Student: The target is a bacterial enamine/imine deaminase.

Target sequence: MNSNHPVESPDAPKAIGPYSQAIECSPGRLLFLSGQIGINPVTGTVVTGGIEAETAQVLANLEAVLIAGGMAKWNVVKTTILLTDMADFGTVNQMYGEFFGEHRPARACFQVVALPKGALVEIEAIAAI

Starting binder sequence: DDDERADEIADKMKDWSFKELAKVYLALTKLFFALLLAKGGKPGARFIKKVFRRVEKKMRALQ

Predicted structure:
Amino acid sequence: MNSNHPVESPDAPKAIGPYSQAIECSPGRLLFLSGQIGINPVTGTVVTGGIEAETAQVLANLEAVLIAGGMAKWNVVKTTILLTDMADFGTVNQMYGEFFGEHRPARACFQVVALPKGALVEIEAIAAI
Amino acid sequence: DDDERADEIADKMKDWSFKELAKVYLALTKLFFALLLAKGGKPGARFIKKVFRRVEKKMRALQ
């Protein structure tokens, strides 16, 4: 049973995407996931194919780390999305929403000057059980 | 239909551990995005999502 739950205030803007205004948790365990870029773990290099390919790889990488920690995507309470170009937000947001399904972590997204290895996207997360 | 096929696939894993299911779940995520991004792949992605939900339900129950 997932004890994490969204917190909502009518005095703040409604969520306009696949996120919650806040997530409250009283965790037995916290997992702090380092940011992932679209590195293929077999080749050790950033995947080709642009933002779609990199986003798919980032999400798969995050899932692999969650599993190693004995957790899964529905335990994620917070994410941060880093982009080198905000024009990519729509694509990343759509794939992010497909990945999380009905789950809505708290989220921040912002543009940065650069990411490691010339990556287009990086996502970090915090999970709790 | 696709729901029956997804049920049949999930039934083959009914006694699997969380760790065993998690490996399949990661593979299904990779396959889902590969299909979602491929030309003509959306029906396959939709089917994989059905399998995905069933594996997810089992994993949640074991957690």

Tutor: Nothing here is measured; all structures and effects on binding are a model's predictions.

Student: What does Glu56 to Phe do, in the binder's third helix?

Tutor: It is expected to hurt. Glu56 rests against the target's Trp74, and although a phenyl ring can pair well with tryptophan, this variant has no reliable predicted placement on the target. That leaves no new contacts to explain the result. The starting design remains our baseline.

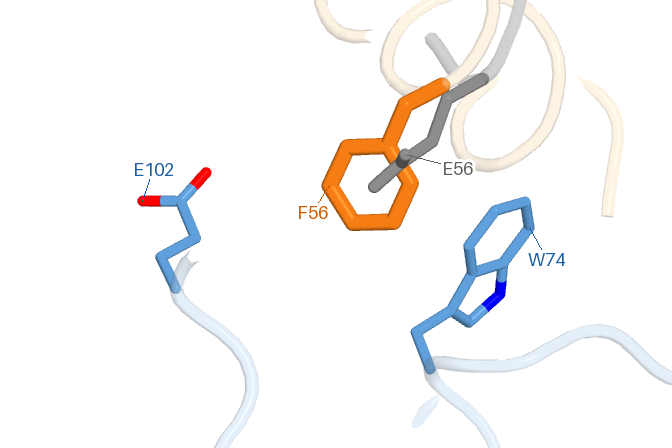
Glu56 to Phe beside target Trp74 and Glu102, with the old side chain gray, the new one orange and target residues blue. Dashes in these pictures mark polar contacts in a single prediction; the text goes by what most predictions agree on, which may be fewer bonds.

Student: And Ala22 to Leu, in the second helix?

Tutor: That variant underperforms in silico. Alanine's methyl group sits against target Ile67, whereas with leucine the binding arrangement becomes uncertain. Both are hydrophobic, so the trouble may be a lack of room.

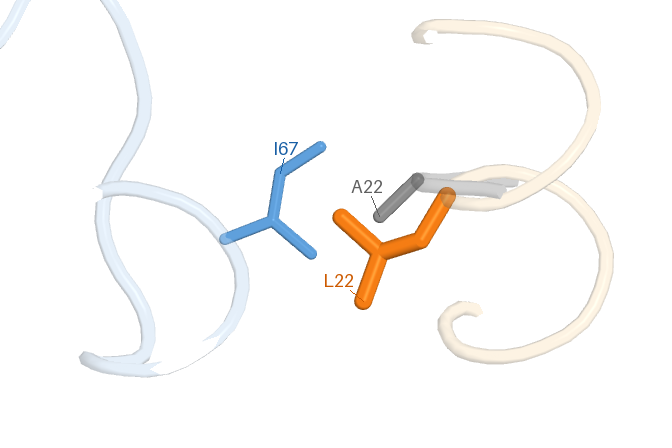
Ala22 to Leu beside target Ile67.

Student: What about Lys30 to Met, further along that helix?

Tutor: It performs about the same in silico, so Lys30 stays. Both side chains lie against target Ala60, which suggests that lysine's hydrocarbon stretch supplies the contact and its charge matters little.

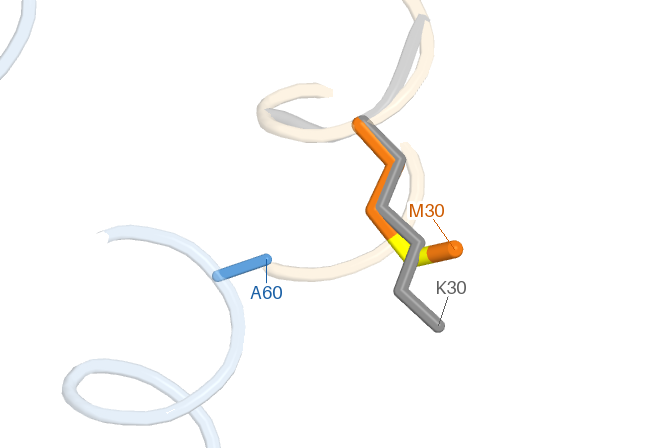
Lys30 to Met beside target Ala60.

Student: How does Lys30 to Leu compare?

Tutor: It is predicted to match the baseline and is not kept. Leucine also meets target Ala60, so this spot seems to accept branched and unbranched side chains alike.

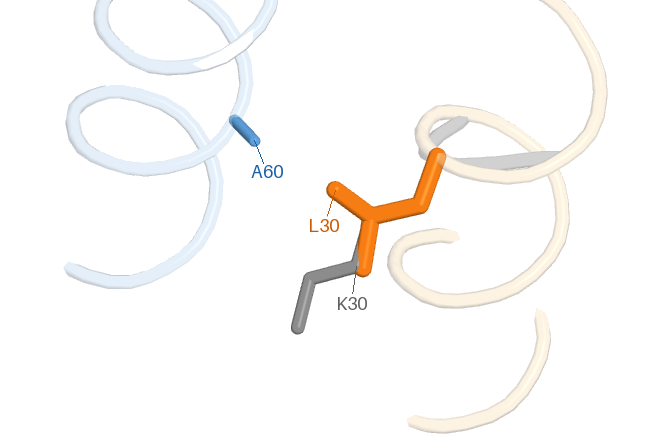
Lys30 to Leu beside target Ala60.

Student: What happens next door, with Thr29 to Tyr?

Tutor: This is expected to be a weaker binder. Thr29 hydrogen-bonds to target Glu63 and fits against both that residue and Phe99. With tyrosine, no dependable complex emerges. It also has a hydroxyl, but at the end of a large ring, probably too far out to do threonine's job.

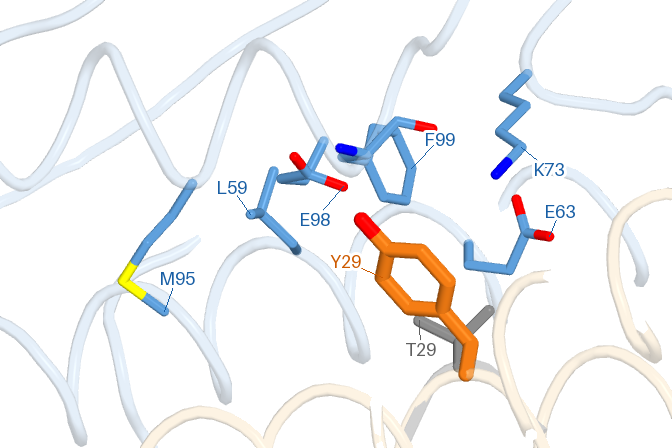
Thr29 to Tyr among target Leu59, Glu63, Lys73, Met95, Glu98 and Phe99.

Student: And Tyr25 to Ser, a helical turn earlier?

Tutor: It underperforms in silico by a wide margin. Tyr25 lies against target Glu63, Lys73 and Trp74 and hydrogen-bonds to Lys73. The serine variant cannot be placed with confidence, suggesting that this baseline depends on the ring's contacts.

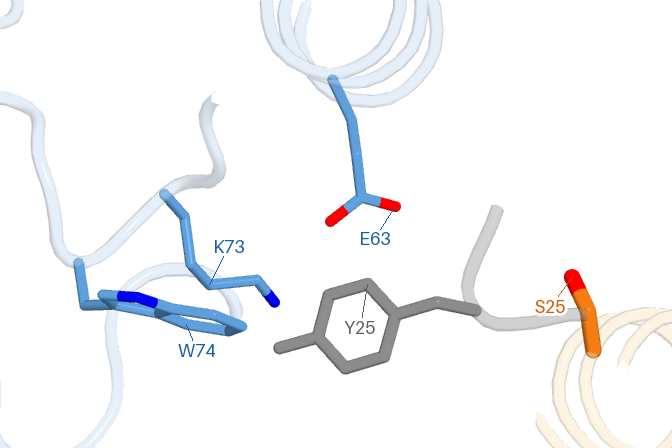
Tyr25 to Ser, with the variant laid onto the baseline's pose, near target Glu63, Lys73 and Trp74.

Student: What does Trp16 to Tyr do, in a binder loop?

Tutor: No real change is expected. Neither aromatic residue keeps a consistent contact with the target, so the interface has little to gain or lose. The baseline is still the starting design.

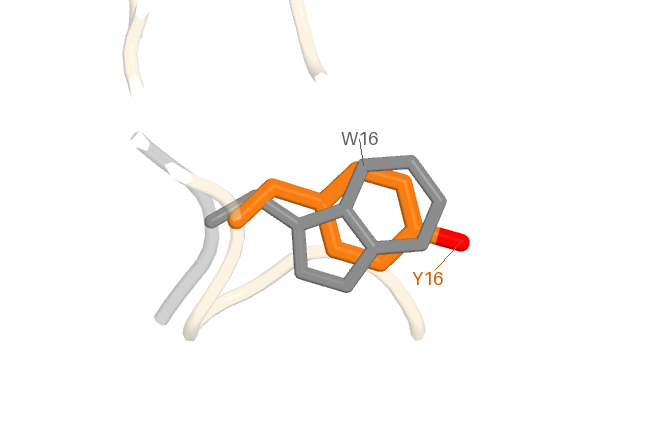
Trp16 to Tyr, with no target residue close enough to be drawn.

Student: How about Leu36 to Arg, in the second helix?

Tutor: It outperforms the start in silico and becomes the baseline. Leucine only grazes target Glu98, while arginine lies along it and forms salt bridges with both Glu98 and Glu52. A long, positive side chain seems to suit this acidic patch. The gain comes even though binder Lys49 loses its own salt bridge to Glu98, and binder Leu37 loses contact with target Met95.

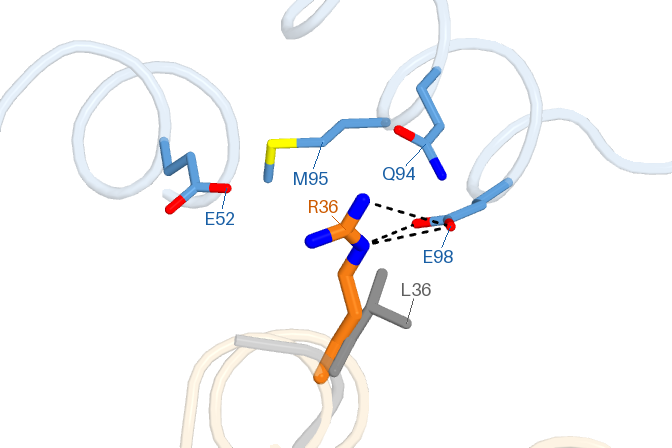
Leu36 to Arg near target Glu52, Gln94, Met95 and Glu98.

Student: With Arg36 in place, what does Glu56 to Asp do?

Tutor: The prediction is essentially unchanged, and Glu56 stays. In this baseline it touches target Trp74 and hydrogen-bonds to His103. The shorter aspartate keeps only the Trp74 contact, so that hydrogen bond appears to add little.

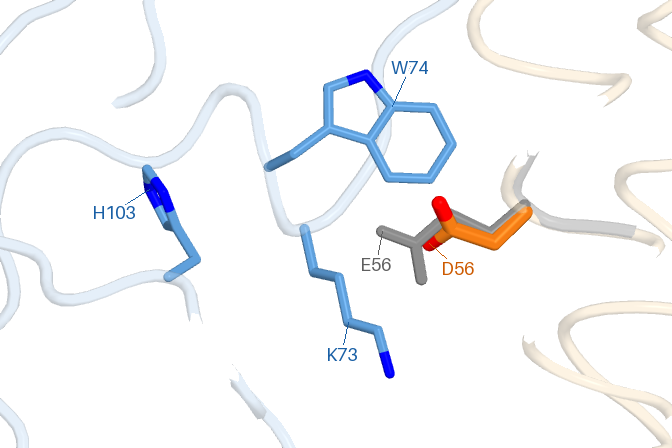
Glu56 to Asp near target Lys73, Trp74 and His103.

Student: And Arg36 to Asn?

Tutor: This substitution is expected to hurt. Asparagine, short and neutral, makes no lasting target contact, and the bridges from this position to target Glu52 and Glu98 vanish. Binder Lys49 regains its bridge to Glu98 and binder Phe18 meets target Gly70, but apparently these cannot replace arginine's reach and charge.

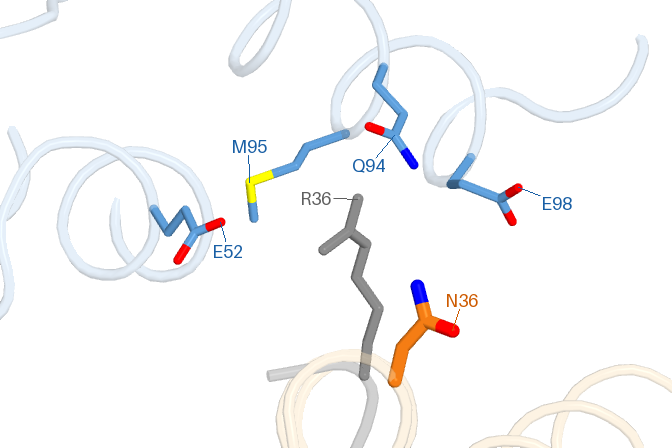
Arg36 to Asn near target Glu52, Gln94, Met95 and Glu98.

Student: What about Arg60 to Thr, late in the third helix?

Tutor: A weaker binder is expected, so Arg60 stays. It lies against target Trp74 and hydrogen-bonds to His103, whereas threonine merely brushes Trp74 and Met1. The short side chain probably cannot cover the tryptophan ring as arginine does.

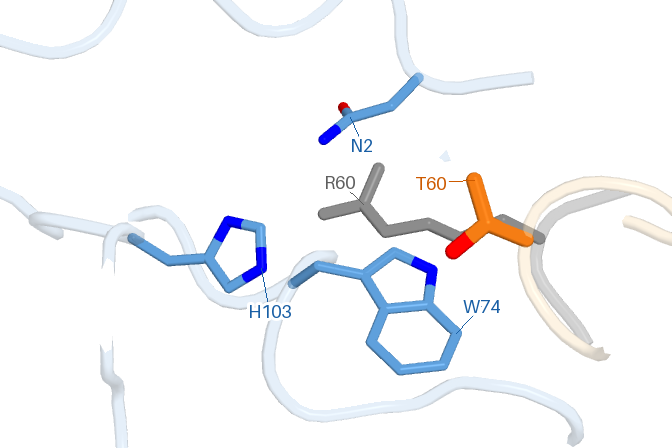
Arg60 to Thr near target Asn2, Trp74 and His103.

Student: How does Phe52 to Gln fare, in the same helix?

Tutor: It far outperforms the baseline in silico and is carried forward with Arg36. Both phenylalanine and glutamine make only glancing contact with target Lys73. Elsewhere, binder Lys49 gains a hydrogen bond to the backbone of target Glu98, but also comes near the like charge of Lys73. A polar side chain may suit these charged surroundings better, though the contacts do not explain so large a gain.

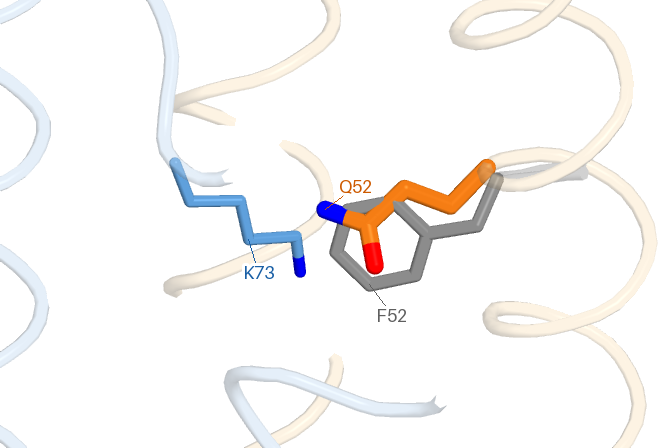
Phe52 to Gln beside target Lys73.

Student: What does Tyr25 to Trp do on this baseline?

Tutor: It is expected to hurt a great deal. Tryptophan still touches target Glu63 and Lys73 and adds Ile67 and Ala72, but loses the Trp74 contact and the hydrogen bond to Lys73. Binder Glu56 gains a salt bridge to Lys73, while binder Arg60 replaces it as the hydrogen-bond partner of target His103. The larger ring may fit awkwardly, despite its new contacts.

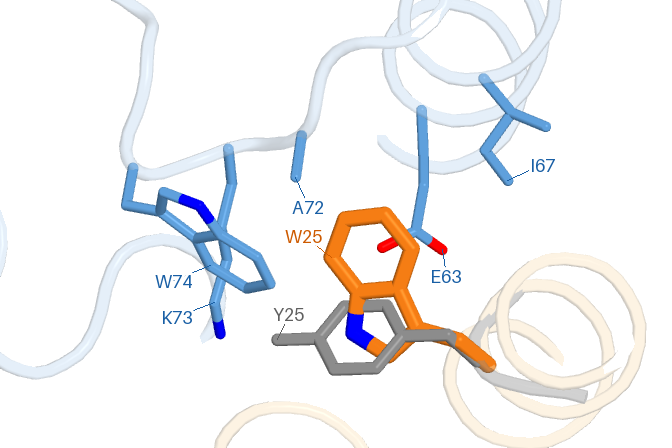
Tyr25 to Trp among target Glu63, Ile67, Ala72, Lys73 and Trp74.

Student: And Leu37 to Ala, in the second helix?

Tutor: The two come out about level in silico, and Leu37 is retained. Leucine touches target Glu52 and alanine has no stable contact, so this meeting of a nonpolar side chain with an acidic one seems dispensable.

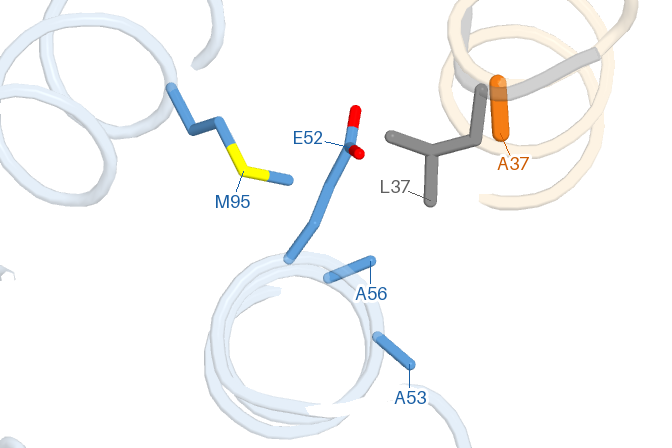
Leu37 to Ala near target Glu52, Ala53, Ala56 and Met95.

Student: What about Tyr25 to Ser, with Arg36 and Gln52 present?

Tutor: Here it is expected to help, and it joins the baseline. Serine trades the ring's contacts for a hydrogen bond to target Glu63. Binder Leu26 now reaches target Ile67, and binder Glu56 settles against target Lys73 in a salt bridge, giving up its hydrogen bond to His103. Binder Thr29 fits less closely against Glu63 but still hydrogen-bonds to it.

The same substitution is strongly disfavored in the starting design. Perhaps Arg36 and Gln52 steady the complex enough to make the ring unnecessary, but their separate roles in this reversal cannot be told apart.

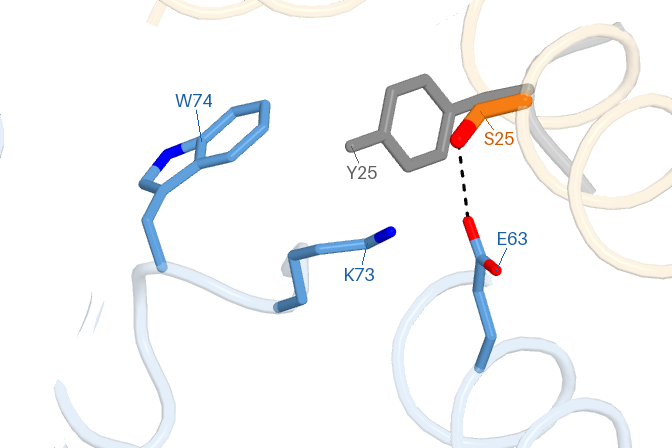
Tyr25 to Ser near target Glu63, Lys73 and Trp74.

Student: And Ser25 to Arg?

Tutor: That variant is expected to be a much weaker binder, so Ser25 stays. In place of serine's hydrogen bond, arginine forms a salt bridge with target Glu63, but it also presses against the positive Lys73. Repulsion and crowding plausibly outweigh the bridge.

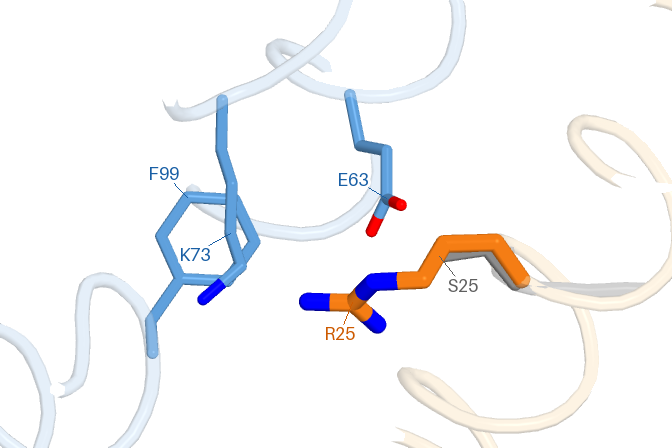
Ser25 to Arg near target Glu63, Lys73 and Phe99.

Student: Which design is best overall?

Tutor: The one combining Tyr25 to Ser, Leu36 to Arg and Phe52 to Gln. It far outperforms the start in silico, and its interface is predicted with confidence.

Its sequence: DDDERADEIADKMKDWSFKELAKVSLALTKLFFALRLAKGGKPGARFIKKVQRRVEKKMRALQ

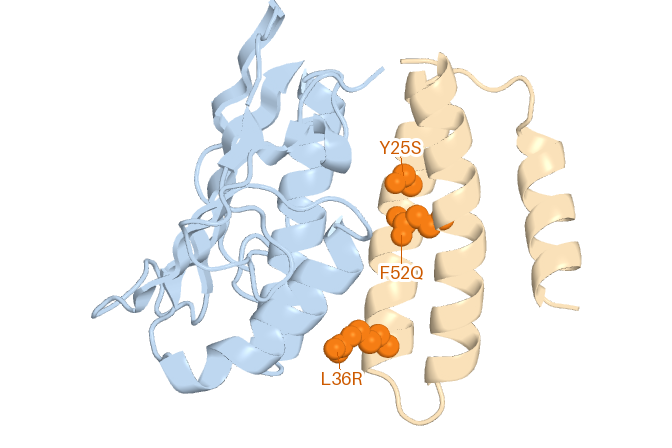
The whole final complex, with the target pale blue, the binder pale orange and the side chains that differ from the start as orange spheres.

Student: So what does this target want from a binder?

Tutor: The predictions favor a design whose second helix presents a largely nonpolar face. Binder Ala22 meets target Ile67, Leu26 spans target Ala60, Glu63, Ala64 and Ile67, and Phe33 covers target Ala56, Leu59, Met95 and Phe99. Small hydroxyl side chains at binder positions 25 and 29 hydrogen-bond to target Glu63. Position 36 favors a long, positive side chain, with arginine bridging to target Glu98 and touching Met95 in the final design.

Along the third helix, the predictions prefer polar glutamine to phenylalanine at 52, accept either acidic residue at 56 and favor arginine over threonine at 60. Binder Glu56, Met59, Arg60 and the terminal Gln63 gather around target Trp74. No variant probes Leu26, Phe33, Met59 or Gln63, so their roles rest on modelled contacts alone, while positions 16, 30 and 37 tolerate the substitutions tried.

The predictions argue against extra bulk at 22 or 29, phenylalanine at 56, short side chains at 36 or 60, and tryptophan or arginine at 25. They favor serine at 25 only in the design already carrying Arg36 and Gln52, so that choice depends on the rest of the binder.